# Side-chain substitutions in a nanobody against a MoaD/ThiS family protein

The starting design is a 118-residue nanobody (VHH) modelled against a mostly helical patch of a MoaD/ThiS family protein from Thermoprotei. All structures and binding outcomes here are computed, with no affinity measurements behind them.

Target sequence: MKVKIRLYALLKDLYGLSEEVLEFNEDRVSVEKILQKISEKNDKIRDFMRSRGESIIILLNGVYAPPDTLVRDGDTLDLLPPASGGS

Starting nanobody: QVQLQESGGGLVQAGGSLRLSCAASGTIDNIKTMGWYRQAPGKERELVAGITFLGRTNYADSVKSRFTISRDNAKNTVYLQMNSLKPEDTAVYYCAARYFDDPDTLYWGQGTQVTVSS

Here is the predicted structure of the unmutated complex.
Amino acid sequence: MKVKIRLYALLKDLYGLSEEVLEFNEDRVSVEKILQKISEKNDKIRDFMRSRGESIIILLNGVYAPPDTLVRDGDTLDLLPPASGGS
Amino acid sequence: QVQLQESGGGLVQAGGSLRLSCAASGTIDNIKTMGWYRQAPGKERELVAGITFLGRTNYADSVKSRFTISRDNAKNTVYLQMNSLKPEDTAVYYCAARYFDDPDTLYWGQGTQVTVSS
């Protein structure tokens, strides 16, 4: 399966790209598995996931999605850092 | 081979506290979940607390607000801070982990005894 990921604001800066198409052998993978995959590729993203990962805003095809949501071929995943004013 | 090593169990009076630690083998990116289960004599093993790759936590209702799971961000090490302990918390506490590359298998530590005297 193929999924387009888009990263915004701080996450874009840490990753170094605003978007990427990722490929998995499985027909469906969880959002969390996708985040684990990019953490393997990028130490700054890994460190963010380990320290602040629960605060990431996840949109699957424009709709809020929990990390255990299954992603299918052709889906788009938007990853946004937490809003600063919500403390 | 997957290895989990618990520490920190012991005997404590009711109302007291203990802190359990568990270290898991493997890279930090491959662990999907880590957590703690417990088994009292004559009972089934039950989930106590868990923490996910992204740091989301969950707790059994019987320990909520008294126990806190946390992790070292740089290591495959989790901690269970157990406060306000009760005699009914007496059990063998097992560390458990699930890995992204083996999602159908839950791996277990050897267990550590926690005994809470009244």

Residues are numbered sequentially along each chain, not by an antibody scheme. In the binder's CDR1, I28 lies against target R46 and R50, while D29 touches target E40 and R46 and makes a backbone hydrogen bond to target Q36. In CDR2, F53 meets target E32, L35 and Q36. Its neighbour L54 sits among target L35, M49, G53 and P67 and pairs its backbone with that of target E54. From CDR3, F100 covers target E32, K33 and Q36. Framework residues R71, D72, N73 and K75 all hydrogen-bond to target R50.

## Variant 1: F100→H

F100→H is predicted to impair binding severely. The binder's phenylalanine rests on target E32, K33 and Q36, whereas the histidine variant cannot be placed reliably. A smaller, more polar ring may cover the hydrocarbon portions of these side chains less well.

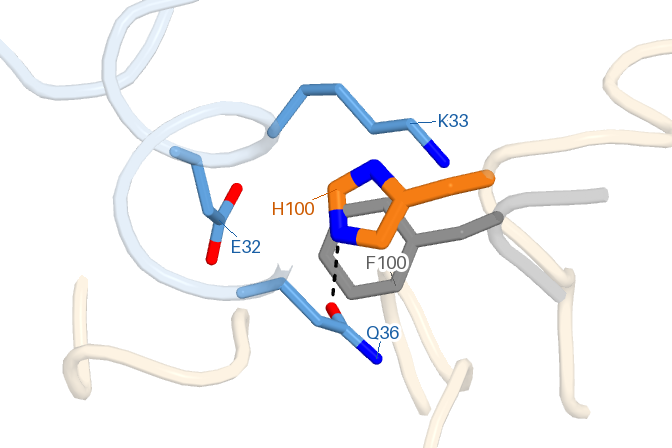
F100→H beside target E32, K33 and Q36, with the old side chain gray, the new one orange and target residues blue. Throughout, dashed lines are the polar contacts of just the one model drawn; the text counts only contacts that most of the models share.

## Variant 2: I28→M

With I28→M, predicted affinity falls sharply. Isoleucine leans on target R46 and R50, but methionine yields no dependable binding mode. Both are hydrophobic, so the longer, more flexible chain may be the difficulty.

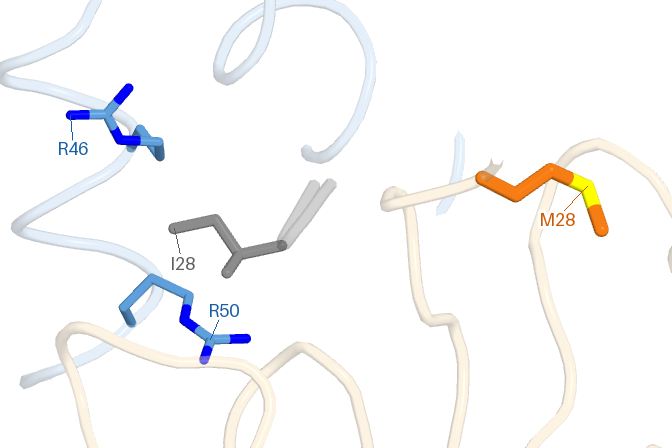
I28→M laid onto the earlier design's pose, with target R46 and R50.

## Variant 3: R56→Y/L106→Q

The modelled interface improves with R56→Y/L106→Q. In CDR2, R56 only grazes target E54 and P67, while tyrosine settles against both. Binder position 106 makes no lasting target contact with either residue, and binder F53 loses touch with target L35.

Aromatic rings pack well against proline, making Y56 the likelier cause, though the substitutions are not tested separately. Both are carried forward in what is now the best design so far.

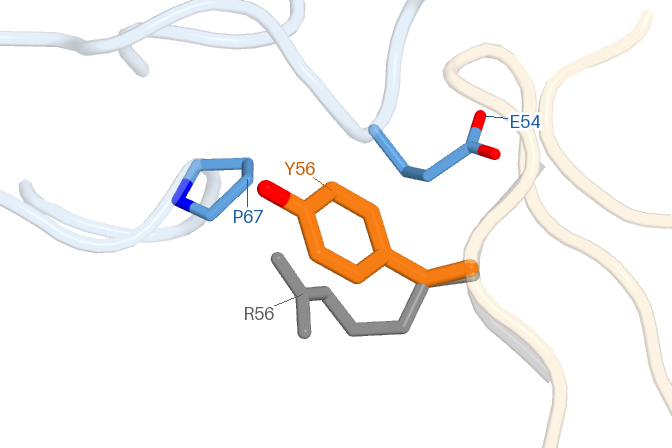
R56→Y with target E54 and P67.

## Variant 4: G55→K

G55→K produces a large drop in predicted affinity. The CDR2 glycine just brushes target E54, and although lysine could in principle pair with that carboxylate, no trustworthy complex emerges. The contacts do not explain the loss.

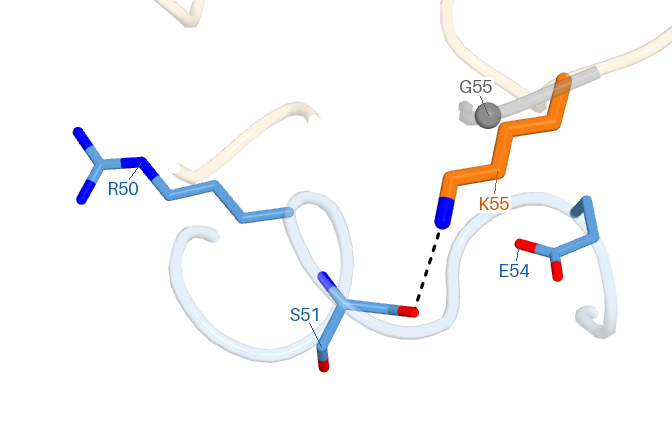
G55→K with target R50, S51 and E54.

## Variant 5: I28→A

I28→A leaves predicted affinity essentially unchanged. Alanine still touches target R50, but gives up isoleucine's contact with target R46 and the backbone hydrogen bond to R50. Binder N73 gains packing against R50, perhaps compensating. Bulk seems dispensable here, but the best design so far retains I28.

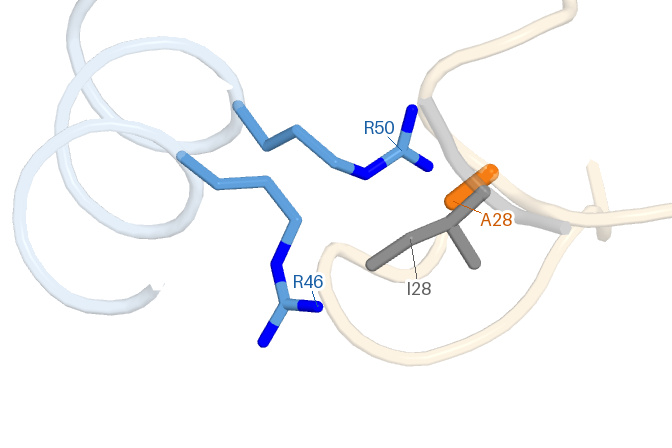
I28→A with target R46 and R50.

## Variant 6: F100→W

The modelled interface deteriorates greatly under F100→W. Phenylalanine's seat on target E32, K33 and Q36 gives way to an uncertain arrangement. Since rings both smaller and larger fare badly, the site appears to select for shape as well as aromatic character.

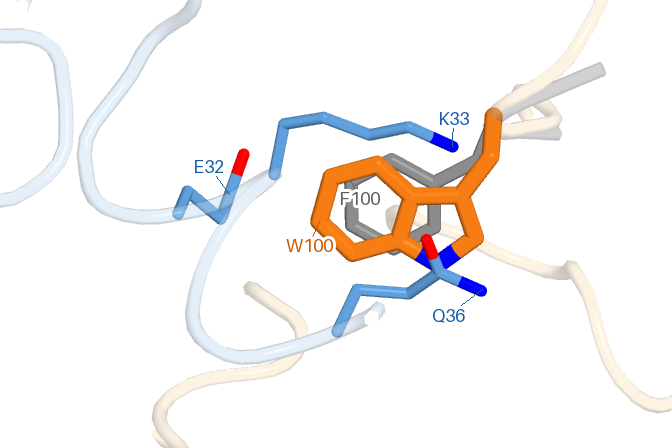
F100→W superimposed on the earlier design's pose, with target E32, K33 and Q36.

## Variant 7: D29→E/L54→D

Together, D29→E/L54→D are predicted to impair binding heavily, and the binder's position becomes unclear. Glutamate lengthens an acidic side chain already close to target E40. Aspartate puts a charge where leucine nestles among target L35, M49, G53 and P67. Burying that charge is plausibly costly, but either substitution could be responsible.

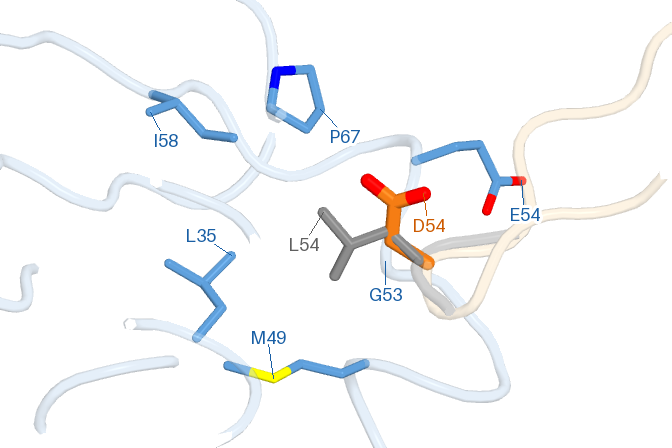
L54→D laid onto the earlier design's pose, with target L35, M49, G53, E54, I58 and P67.

## Variant 8: L54→M

Predicted affinity decreases with L54→M. Methionine keeps leucine's contacts with target L35, G53 and P67 and the backbone bond to target E54, even adding one to target G53. However, it loses target M49, which suggests that an unbranched chain fills this hydrophobic hollow less well.

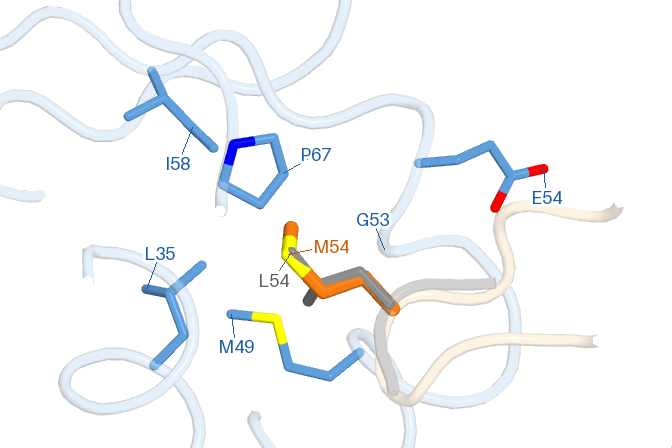
L54→M with target L35, M49, G53, E54, I58 and P67.

## Variant 9: L54→I

L54→I sends predicted affinity steeply down, leaving no well-defined complex. Isoleucine is leucine's isomer, but it branches closer to the main chain. That geometry may disturb either the fit between target L35 and M49 or the backbone pairing with target E54.

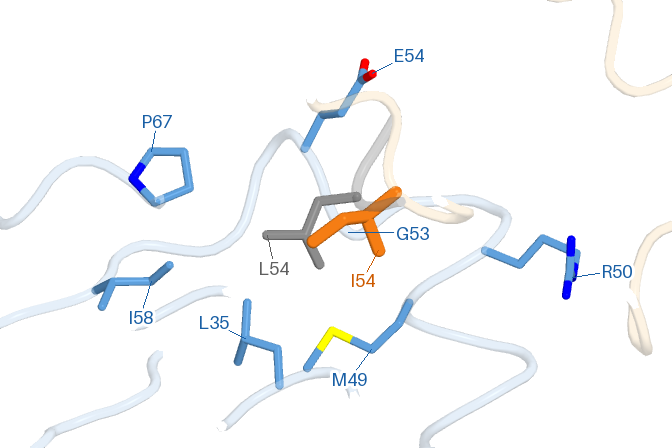
L54→I with target L35, M49, R50, G53, E54, I58 and P67.

## Variant 10: D29→G/G55→Y

Under D29→G/G55→Y, the modelled interface deteriorates drastically and no reliable placement remains. Glycine may loosen CDR1 where D29 bonds through the backbone to target Q36, while tyrosine introduces a large ring where G55 skims target E54. Their effects cannot be separated.

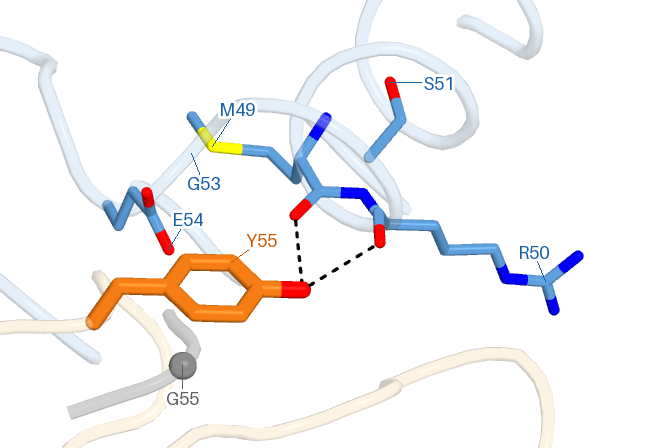
G55→Y with target M49, R50, S51, G53 and E54.

## Variant 11: F53→W

F53→W is predicted to impair binding greatly. In the best design so far, phenylalanine contacts target E32, Q36 and M49. Tryptophan keeps Q36 and M49 but trades E32 for target L35 and S39, and binder Y56 gains a hydrogen bond to the backbone of target E54. These exchanges do not account for so large a loss, although the bulkier ring may fit awkwardly.

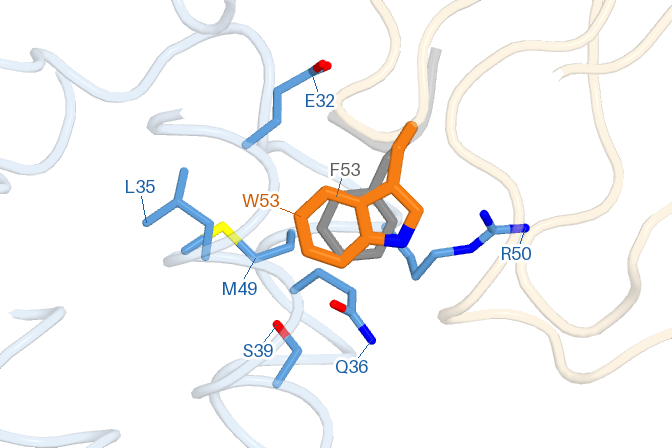
F53→W with target E32, L35, Q36, S39, M49 and R50.

## Variant 12: K32→Y

Predicted affinity plunges with K32→Y. The binder's K32, in CDR1, forms a salt bridge with the target's E32. Tyrosine cannot supply that positive charge, and the variant has no settled orientation, suggesting that the ion pair helps position the nanobody.

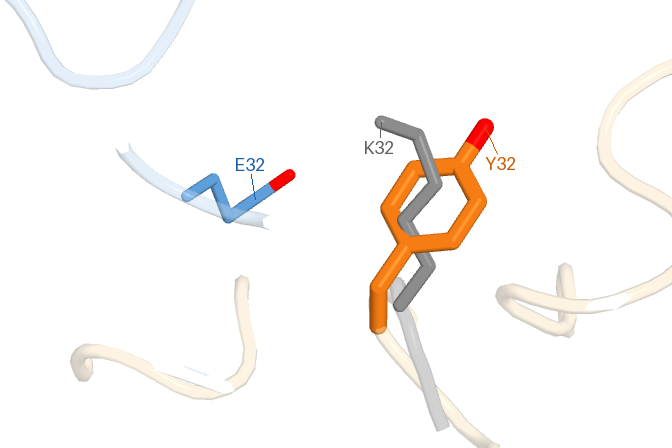
Binder K32→Y overlaid on the earlier design's pose, with target E32.

## Variant 13: F100→L

F100→L also brings a large decrease in predicted affinity, with no credible docking arrangement. Leucine is hydrophobic but lacks the flat face that phenylalanine presents to target E32, K33 and Q36. Together with histidine and tryptophan, it points to a need for a nonpolar ring of a particular size.

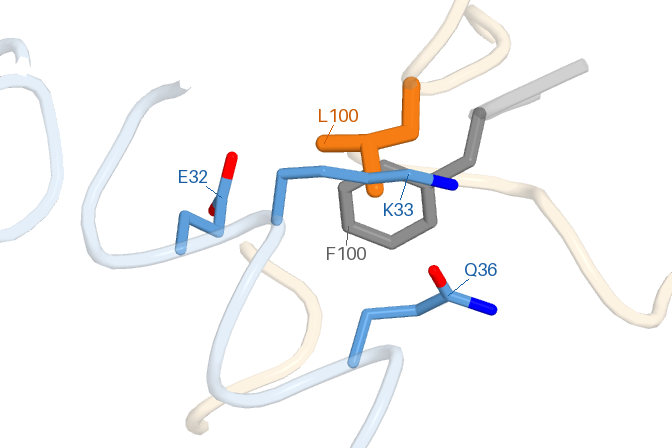
F100→L laid onto the earlier design's pose, with target E32, K33 and Q36.

## Variant 14: G55→N

Predicted affinity rises with G55→N. Where glycine hardly reaches target E54, asparagine lies against target R50, S51 and E54, hydrogen-bonding to E54 and to the backbone of S51. Binder F53 exchanges target E32 for S39 and R50, and binder N73 loses contact with target S51.

A short, neutral amide appears to reach these polar partners in a way that the longer lysine does not. N55 joins the best design so far.

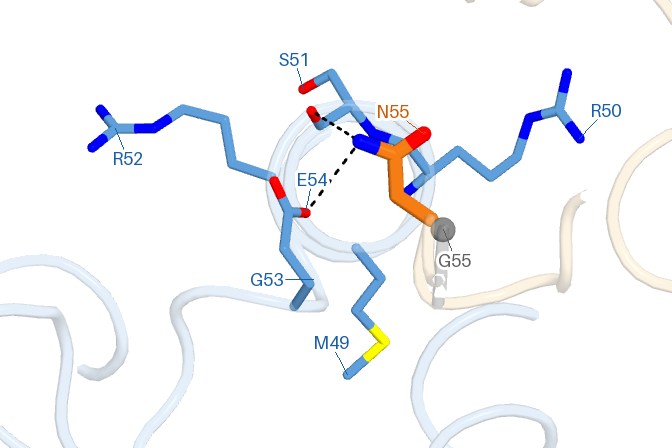
G55→N with target M49, R50, S51, R52, G53 and E54.

## Variant 15: L54→Y

The modelled interface deteriorates with L54→Y. Tyrosine keeps target M49, G53 and P67 and the backbone bond to target E54, and it touches and hydrogen-bonds to target E32, but loses target L35. Binder F53 shifts from target S39 and R50 to E32 and L35, while binder Y56 loses target E54. As with methionine, a new hydrogen bond seems insufficient to replace leucine's fit.

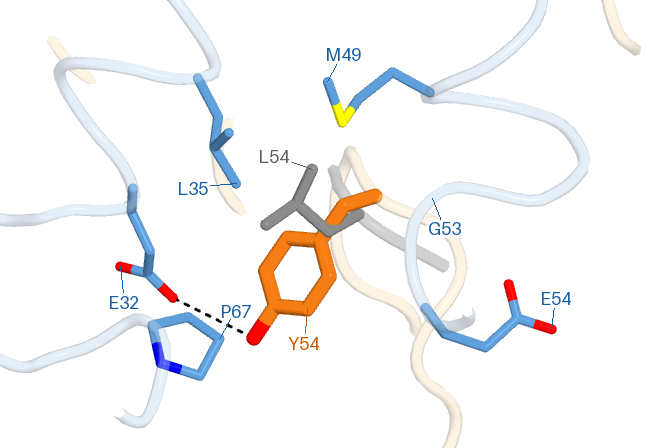
L54→Y with target E32, L35, M49, G53, E54 and P67.

## Variant 16: D29→T/F100→V

D29→T/F100→V is predicted to impair binding severely, and the complex is left unresolved. Threonine replaces an aspartate that contacts target Q36 and R46, while valine removes the ring over target E32, K33 and Q36. Earlier results at binder position 100 make valine a sufficient suspect, so little can be concluded about threonine.

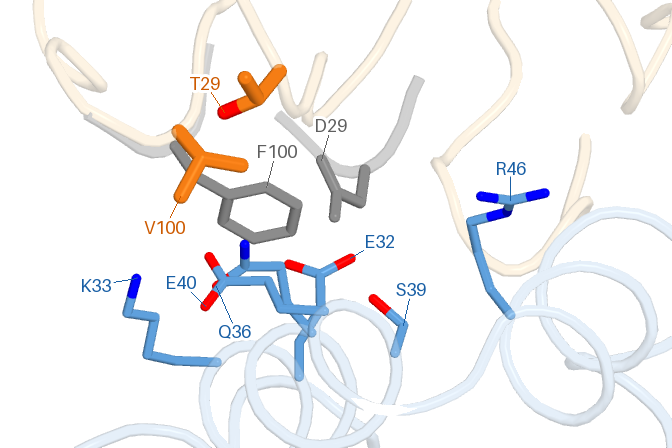
D29→T/F100→V laid onto the earlier design's pose, with target E32, K33, Q36, S39, E40 and R46.

## Variant 17: I28→L

I28→L is predicted to improve binding. Leucine touches target R46 and R50 just as isoleucine does, and the backbone hydrogen bond to R50 disappears, so the contacts alone do not explain the gain. Its branching may suit the arginines' hydrocarbon stems better than the other shapes tried. The best design so far now carries L28.

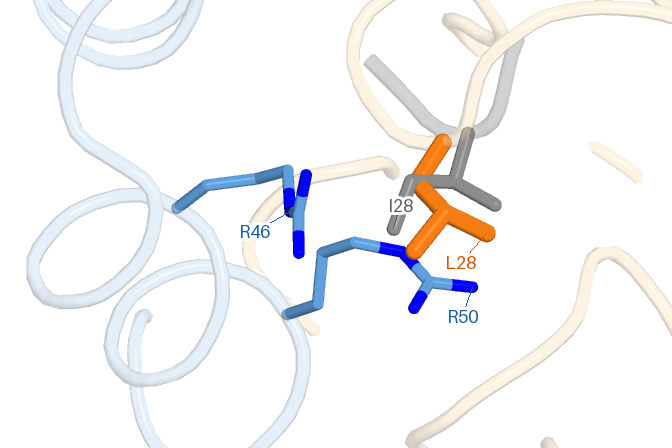
I28→L with target R46 and R50.

## Variant 18: N55→R

With N55→R, predicted affinity falls. Arginine keeps the hydrogen bond to the backbone of target S51, adds one to that of target R50, and turns asparagine's hydrogen bond with target E54 into a salt bridge. Binder D29 and D101 gain salt bridges to target R50 and K33, respectively. However, binder L28 loses both target R46 and R50. The long side chain may rearrange the interface at a cost the ion pairs do not repay, and N55 stays.

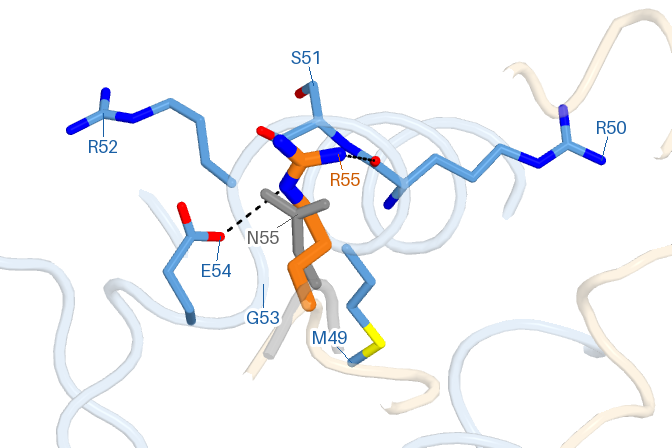
N55→R with target M49, R50, S51, R52, G53 and E54.

## The resulting design

The best design overall carries I28→L/G55→N/R56→Y/L106→Q. Its interface is modelled with confidence, and its predicted affinity is far higher than that of the starting nanobody.

Final nanobody: QVQLQESGGGLVQAGGSLRLSCAASGTLDNIKTMGWYRQAPGKERELVAGITFLNYTNYADSVKSRFTISRDNAKNTVYLQMNSLKPEDTAVYYCAARYFDDPDTQYWGQGTQVTVSS

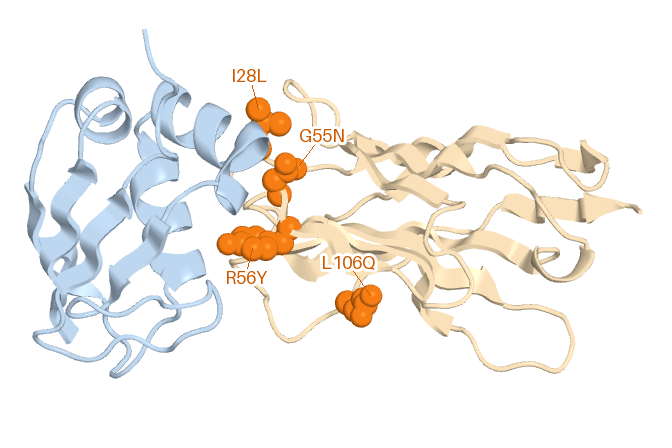
The whole final complex, with the target pale blue, the binder pale orange and side chains that differ from the start as orange spheres.

## What the target asks of a binder

The predictions favor closely fitted nonpolar side chains with a few well-placed polar partners. In the binder's CDR2, they favor leucine at 54 for the hollow formed by target L35, M49, G53 and P67, and phenylalanine over tryptophan at 53. Position 55 does best with a short amide that bonds to target S51 and E54. Tyrosine at 56 appears to suit target E54 and P67, although it is only tested alongside L106→Q.

Elsewhere on the binder, the favored residues are phenylalanine at 100 over target E32, K33 and Q36, lysine at 32 opposite target E32, and leucine at 28 against target R46 and R50. Framework R71, N73 and K75 also hydrogen-bond to target R50, but are never varied. D29 is changed only in double substitutions, so keeping it is prudent rather than demonstrably necessary.

The predictions argue against long cationic side chains at binder position 55, methionine at 28, removing the charge at 32, and even conservative replacements at 53, 54 and 100. On this surface, extra hydrogen bonds or salt bridges do not appear to make up for disturbed packing.